Substitutions in a minibinder against a Nocardia HEAT repeat protein

The target is a HEAT repeat domain-containing protein from Nocardia, possibly one domain of it: MEWDVRRDATWLLGNLLPDTEALHRLTALLEDEDTAVEQEAAEVLVRRGDSYGLLAVLANLGARVEDPDADYIAYRLRELQLFEQIPVLQLARQYADKYPSGPIHEGIRQLEDLFGAEVAPDG

The starting design is a 69-residue, three-helix minibinder: MTEADEREIRSLLEIRLRAAEARGLTSPAALEIVAQMALAAFARNNGGSREFREEARAKTREILDELRA

Predicted starting complex, target first:
Amino acid sequence: MEWDVRRDATWLLGNLLPDTEALHRLTALLEDEDTAVEQEAAEVLVRRGDSYGLLAVLANLGARVEDPDADYIAYRLRELQLFEQIPVLQLARQYADKYPSGPIHEGIRQLEDLFGAEVAPDG
Amino acid sequence: MTEADEREIRSLLEIRLRAAEARGLTSPAALEIVAQMALAAFARNNGGSREFREEARAKTREILDELRA
Repeated sequence: MEWDVRRDATWLLGNLLPDTEALHRLTALLEDEDTAVEQEAAEVLVRRGDSYGLLAVLANLGARVEDPDADYIAYRLRELQLFEQIPVLQLARQYADKYPSGPIHEGIRQLEDLFGAEVAPDG
Repeated sequence: MTEADEREIRSLLEIRLRAAEARGLTSPAALEIVAQMALAAFARNNGGSREFREEARAKTREILDELRA
């Protein structure tokens, strides 16, 4: 299946949220072979997936520390925060105490490293 | 990588550079952020192999340097 068909499917799955199967399908697309699909899945999960969507994206980033393809997801999240007024880092920080270790913790740490110093004030 | 691809990268960089400058984000670190976001946007729009993404990364840096000249 072509990458653009899979990318477009993320939006269709997003329209079904909070449906559990749609959430699981979007989470699996975070590890698609094409970063175009991965980035879109991450954006849909953050925008429409509530806490479960955000946590899935954080866990994915934390599990893929040495994977350069996962960096593209982080770059898109930073863009959402800087230019689309979605407080990704602030939302992620709300879970820091609840996840003191593990993949979600590492995902939060990665976002802190990438955007903590460059985040616009008082977002 | 085609000339159309290069024009797209330039456009994505220009838009993001202007948005960053409007927010006072003009340091070398901010420019690296601009390049990373433009690269991710190009990858979202076009898909492609890991090799194509590496080619796009190199071209993005090159074009950013041109825009700064």

The site is mostly helical. Target Leu82 and Phe83 form a hydrophobic patch beside Glu79, Tyr72 and Tyr75 offer aromatic surfaces, and Asp34, Asp67 and Asp69 supply negative charge. All structures and binding effects here come from computation rather than measurement. Each mutant is made from and compared with the reference, the best design so far.

Mutant 1 combines Met37 to Arg, Asn46 to Met and Gly47 to Phe, and its predicted binding outlook is strongly negative. Met37 lies against target Glu79, Leu82 and Phe83, while both loop residues graze target Trp3. The mutant cannot be placed reliably. A buried charge or a crowded loop could be responsible.

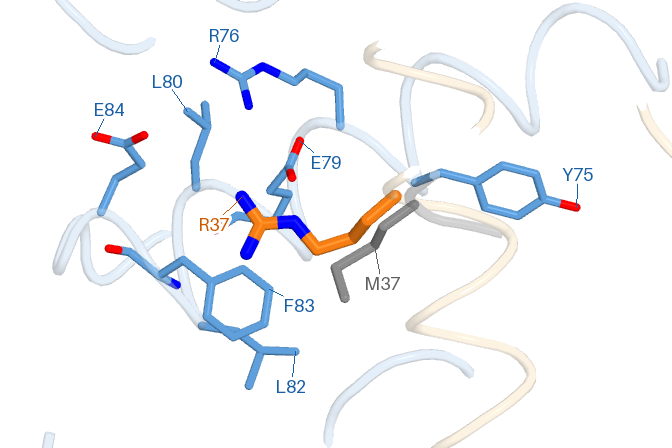
Met37 to Arg, with the old side chain gray, the new one orange, and target residues including Glu79, Leu82 and Phe83 blue. Here and below, any dashes link polar atoms that lie close in one sampled model; the discussion ignores those that don't recur across predictions.

Against the reference, Ile33 to Tyr is predicted to give a better binder. Both side chains meet target Arg78 and Glu118 from helix 2. The contacts do not explain the gain, although a ring may cover these neighbors more fully. Mutant 2 becomes the reference.

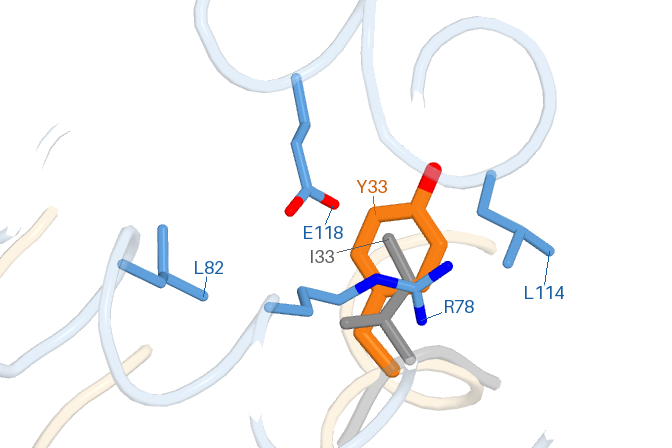
Ile33 to Tyr, beside target Arg78 and Glu118.

In brief, the prediction for Arg16 to Tyr is much worse. In helix 1, a salt bridge to target Glu79 gives way to a hydrogen bond and packing, while contact with target Phe83 persists. Binder Arg44 also loses its hydrogen bond to target Gln39. Either polar loss may be costly in this background.

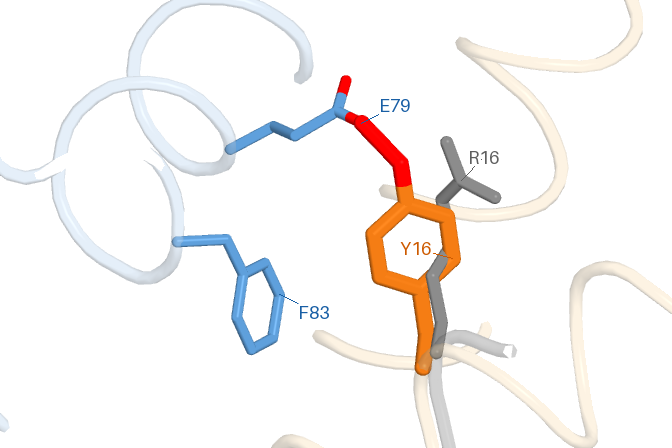
Arg16 to Tyr, with target Glu79 and Phe83.

When introduced together, Arg16 to Tyr, Ala19 to Lys, Tyr33 to Val and Met37 to Phe improve predicted binding. Tyr16 again hydrogen bonds to target Glu79, Lys19 keeps contact with target Phe83, and Phe37 takes over methionine's place against target Arg78, Glu79, Leu82 and Phe83. Val33 retains target Arg78 but loses Glu118, and binder Gln36 loses its hydrogen bond to Arg78.

Since Tyr16 alone is unfavorable, its companions appear to compensate, perhaps through Phe37 filling the hydrophobic patch, but none is tested separately. Mutant 4 becomes the reference with all four substitutions.

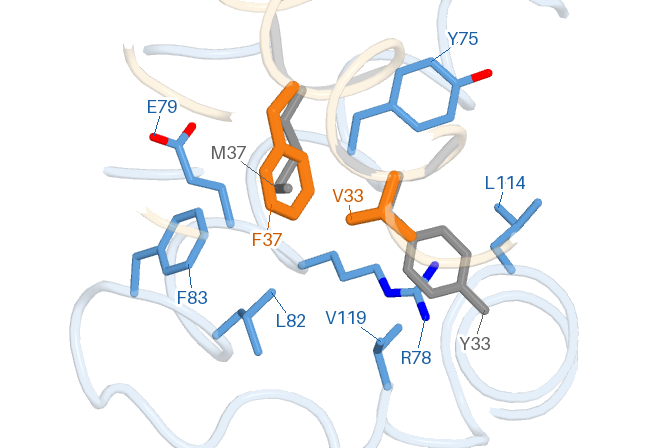
Met37 to Phe and Tyr33 to Val, with target Arg78, Glu79, Leu82 and Phe83.

According to the prediction, Lys19 to Asn, Val33 to Lys and Arg44 to Lys make the binder far worse at holding the target. No dependable binding geometry emerges. In the reference, Arg44 of helix 2 pairs with target Glu79 and hydrogen bonds to target Gln39 and, through its backbone, Arg7. Lysine may not reproduce this network, and Lys33 may repel target Arg78.

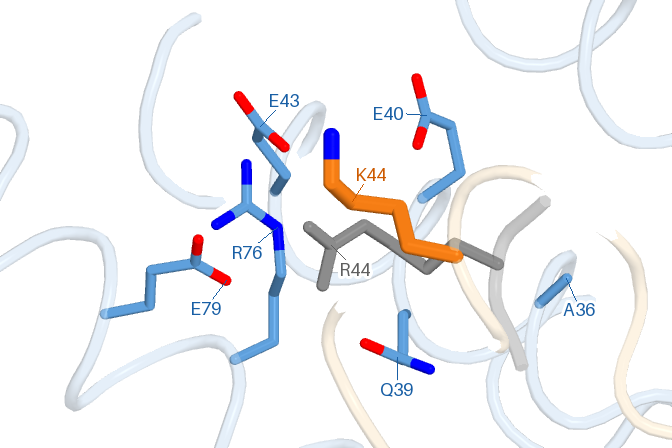
Arg44 to Lys, with target Gln39, Arg76 and Glu79.

For Gln36 to Arg, Ala43 to Ile and Ser49 to Asn, the computed binding outlook is positive. On helix 2, Arg36 stays against target Tyr75, and the larger Ile43 reaches target Ala36 as well as Tyr72. Loop residue Asn49 makes no lasting contact. Elsewhere, binder Val34 now meets target Phe83, and binder Arg57 hydrogen bonds to target Tyr75. A closer overall fit is plausible, though no single substitution can be credited. Mutant 6 becomes the reference.

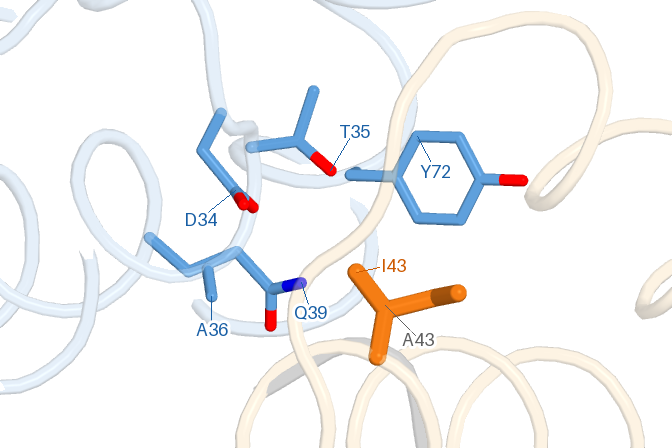
Ala43 to Ile, with target Thr35, Ala36 and Tyr72.

Against this reference, Tyr16 to Ala, Ala20 to Thr, Gly48 to Asn and Arg53 to Lys are predicted to give a much poorer binder. Its placement is uncertain. Alanine removes the ring lying on target Glu79 and Phe83. Asparagine may distort the loop where Gly48 bonds through its backbone to target Asp34, and lysine may alter the salt bridge to target Asp69.

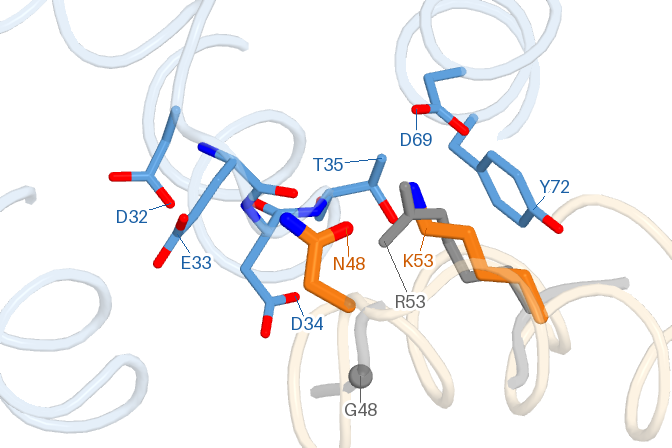
Arg53 to Lys and Gly48 to Asn, with target Asp34, Asp69 and Tyr72.

In a word, the prediction for Ala69 to Ser is neutral. The binder's terminal residue has no persistent target contact in either form, and the substitution is not kept.

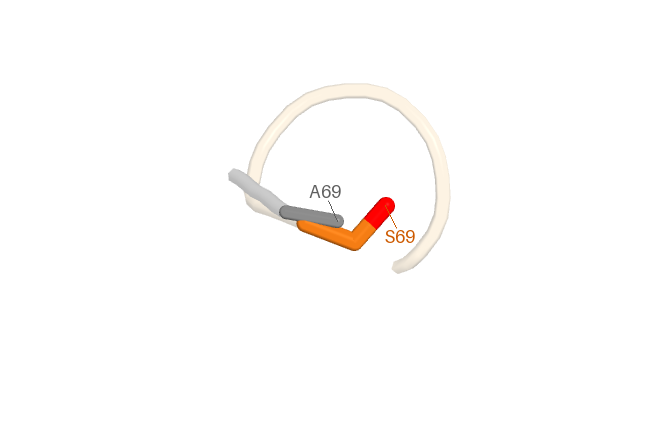
Ala69 to Ser, with no target residue close enough to draw.

When introduced alone, Arg57 to Ile severely impairs predicted binding. Arginine reaches from helix 3 to hydrogen bond with target Tyr75, which the shorter, nonpolar isoleucine cannot do. No reliable complex results, suggesting that length, polarity or charge matters here.

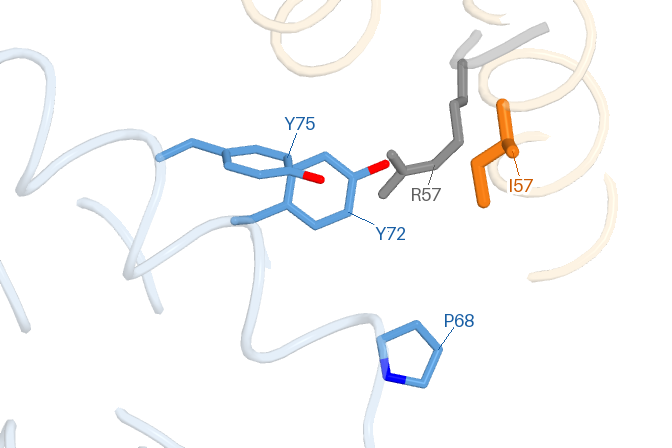
Arg57 to Ile, with target Pro68, Tyr72 and Tyr75.

According to the prediction, Tyr16 to Phe, Ala29 to Asp, Arg44 to Val and Gly47 to Ala greatly weaken the binder's hold. The bound arrangement is unresolved. Removing both the Tyr16 hydroxyl and the Arg44 charge would deprive target Glu79 of its polar partners, which seems more important than changes at positions 29 and 47, where contact is absent or faint.

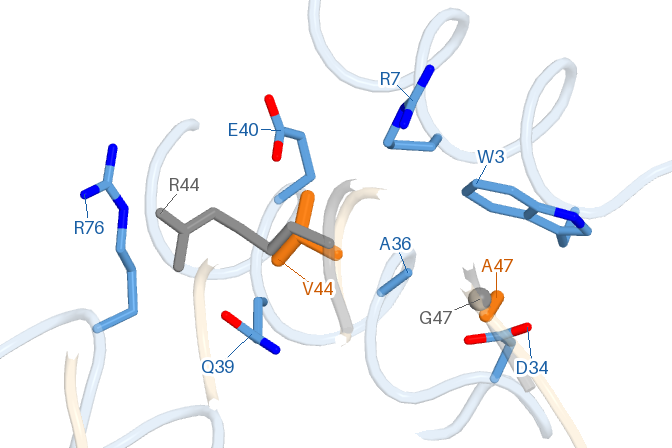
Arg44 to Val and Gly47 to Ala, with target Trp3, Gln39 and Arg76.

For Leu25 to Ile, Phe37 to Tyr, Ile43 to Met and Arg44 to Tyr, the modelled binding outlook is strongly negative. The new contacts cannot be assigned with confidence. Tyr44 cannot form the salt bridge to target Glu79, Tyr37 may bury a hydroxyl near target Leu82 and Phe83, and the other substitutions reshape side chains that already fit against the target.

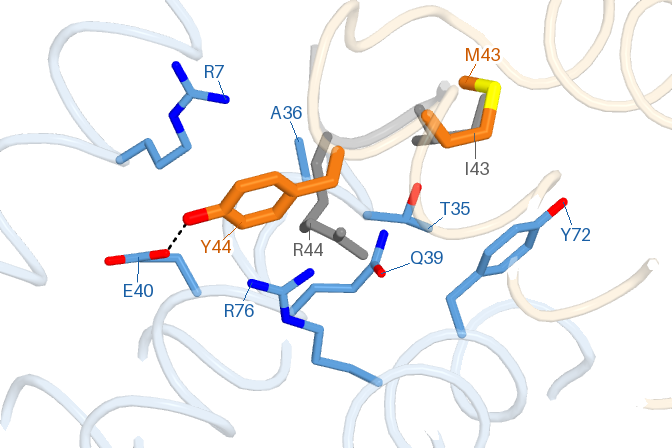
Arg44 to Tyr and Ile43 to Met, with target Ala36, Gln39, Tyr72 and Arg76.

Relative to the reference, Tyr16 to Asn, Ala30 to His, Arg50 to Tyr and Arg53 to Val are expected to leave a far poorer binder. It finds no convincing position on the target. In helix 3, Arg50 pairs with target Asp67 and Asp69, and Arg53 with Asp69. Neutralizing both probably leaves this acidic patch unmatched, and losing the Tyr16 ring may add to the cost.

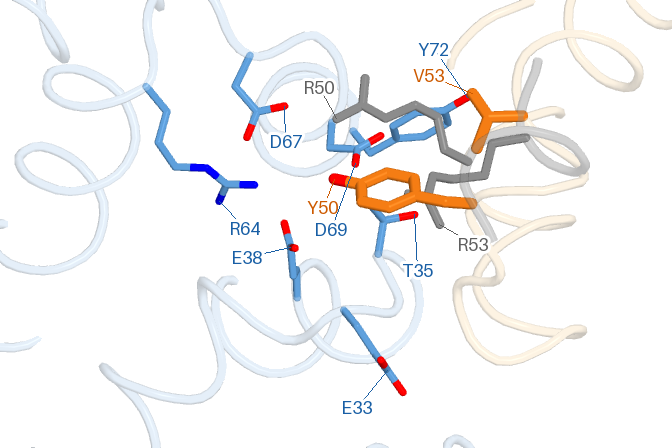
Arg53 to Val and Arg50 to Tyr, with target Asp67, Asp69 and Tyr72.

In short, Arg23 to Leu, Glu54 to Arg and Thr60 to Val are computed to be much worse. Leu23 in helix 1 keeps target Phe83 and adds Leu82, while positions 54 and 60 make no sustained contact before or after. The contacts do not account for the decline.

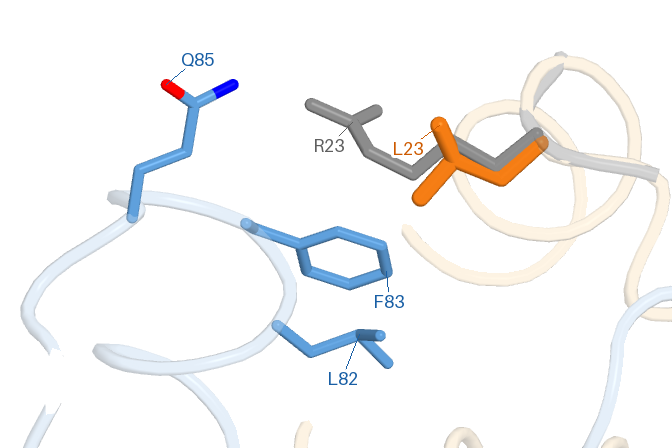
Arg23 to Leu, with target Leu82 and Phe83.

When introduced together, Ala20 to Gly, Leu39 to Lys, Arg53 to Tyr and Arg57 to Lys impair modelled binding. Lys39 adds a hydrogen bond to target Tyr72, and Tyr53 exchanges the salt bridge to target Asp69 for hydrogen bonds to Asp34 and Thr35. Lys57 loses target Tyr75, and binder Ala40 loses target Gln39 and Tyr75. The losses apparently outweigh the gains, which include a salt bridge from binder Arg36 to target Asp71.

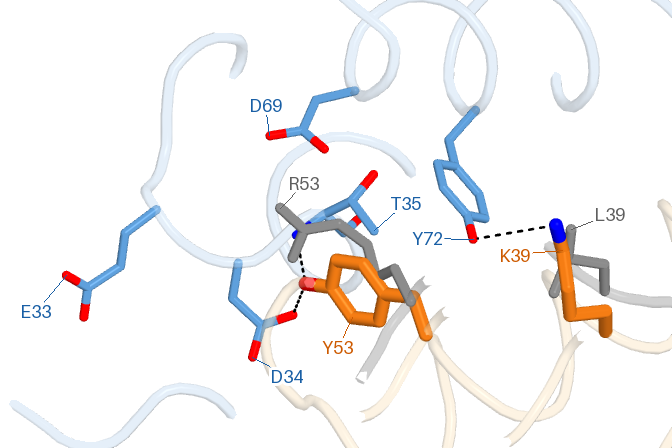
Arg53 to Tyr and Leu39 to Lys, with target Asp34, Thr35, Asp69 and Tyr72.

By prediction, Arg23 to Val, Ser27 to Arg, Val33 to Tyr and Arg44 to Leu make the binder far worse at holding the target. No trustworthy complex is obtained. Tyr33 is favorable in an earlier background, so likelier causes are the loss of the Arg44 polar network or the shortening of Arg23, which rests on target Phe83.

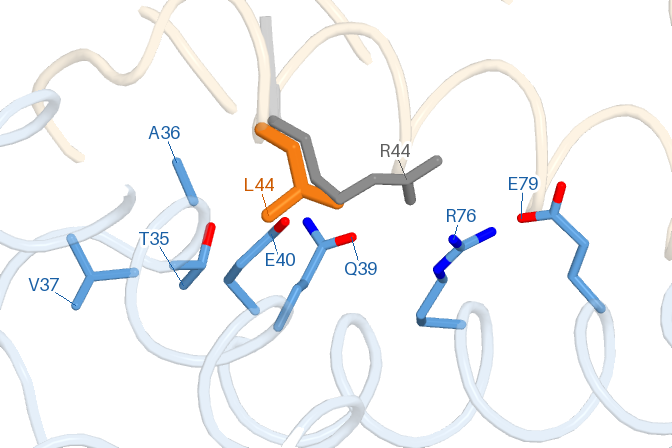
Arg44 to Leu, with target Gln39, Arg76 and Glu79.

For Leu25 to Pro, Val34 to Ala, Ala40 to Ser and Arg44 to Met, the predicted binding outlook is strongly negative. The binder shifts. Pro25 and Ala34 leave the hydrophobic patch, Ser40 only brushes the target, and binder Arg57 loses its bond to target Tyr75. Met44 still lies against target Gln39 and Arg76 but makes no polar bonds, hinting that bulk alone is insufficient there.

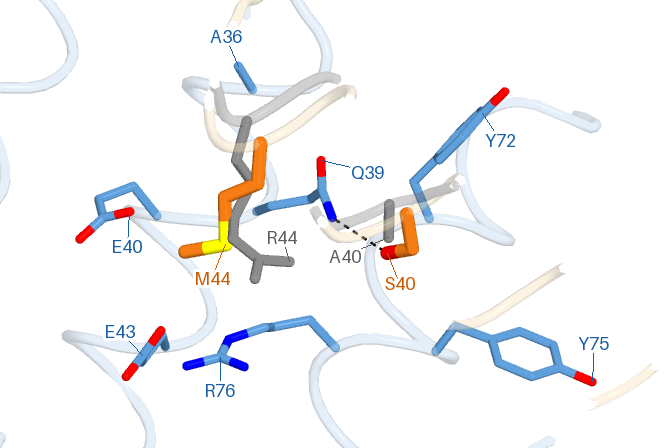
Arg44 to Met and Ala40 to Ser, with target Gln39, Tyr75 and Arg76.

Against the reference, Arg36 to Asp is predicted to leave binding essentially unchanged. Either side chain touches target Tyr75, and binder Arg23 gains a hydrogen bond to the backbone of target Phe83. Charge at binder position 36 seems to matter little, and the reference stands.

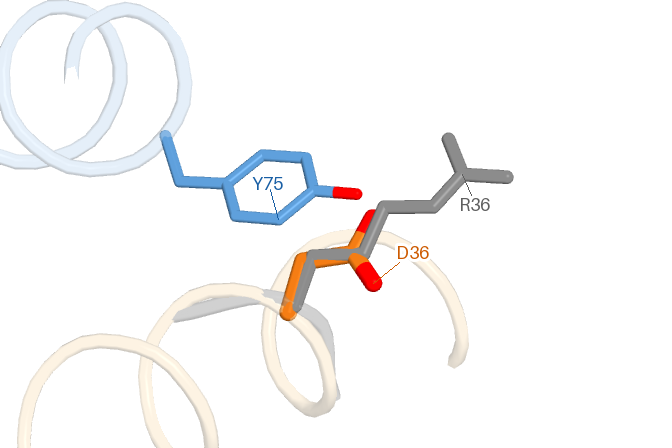
Arg36 to Asp, beside target Tyr75.

In a word, the prediction for Lys19 to Arg, Ile43 to Leu, Arg53 to His and Arg57 to Lys is worse. Arg19 keeps target Phe83, and Leu43 trades target Ala36 for Thr35. His53 loses target Asp69 and Tyr72, and Lys57 again misses target Tyr75, which may explain the decline. Both Lys57 mutants fare less badly than Ile57, so retaining the charge may help.

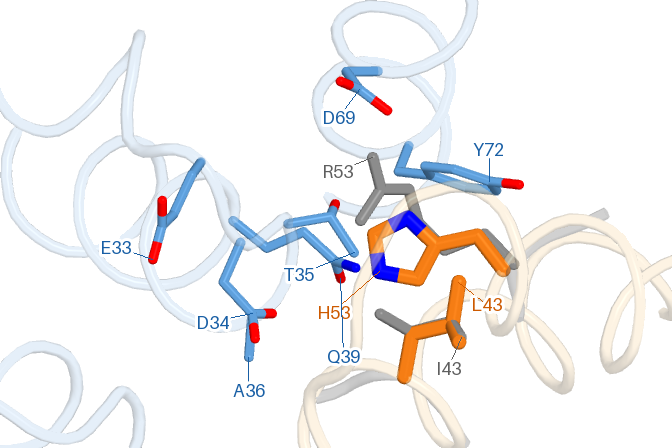
Ile43 to Leu and Arg53 to His, with target Thr35, Asp69 and Tyr72.

The best design is mutant 6, which has a confidently modelled interface and is predicted to bind far better than the start. Its net substitutions are Arg16 to Tyr, Ala19 to Lys, Ile33 to Val, Gln36 to Arg, Met37 to Phe, Ala43 to Ile and Ser49 to Asn.

Its sequence is: MTEADEREIRSLLEIYLRKAEARGLTSPAALEVVARFALAAFIRNNGGNREFREEARAKTREILDELRA

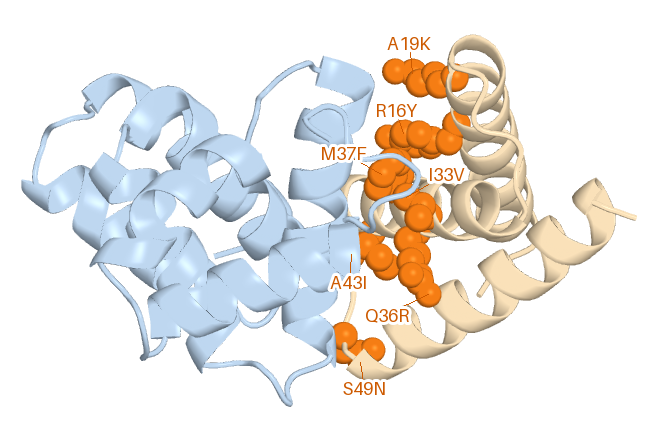
The final complex, with the target pale blue, the binder pale orange, and side chains that differ from the start as orange spheres.

The predictions favor covering target Leu82 and Phe83 with hydrophobic side chains, here binder Leu25, Val34 and Phe37. Binder Tyr16 joins them and bonds to target Glu79, but is favored only alongside other substitutions. Along target Tyr72 and Tyr75, the preferred design places nonpolar Leu39 and Ile43 and a small Ala40.

The predictions also favor binder arginines at 44 for target Gln39 and Glu79, at 50 and 53 for the acidic patch, and at 57 for target Tyr75. Only Arg57 is tested alone, but every mutant replacing any of them fares worse. Binder positions 36 and 69 tolerate the single changes tried. The results argue against removing these arginines, even for lysine, and more tentatively against polar groups at binder position 37 or larger residues in place of loop Gly47 and Gly48.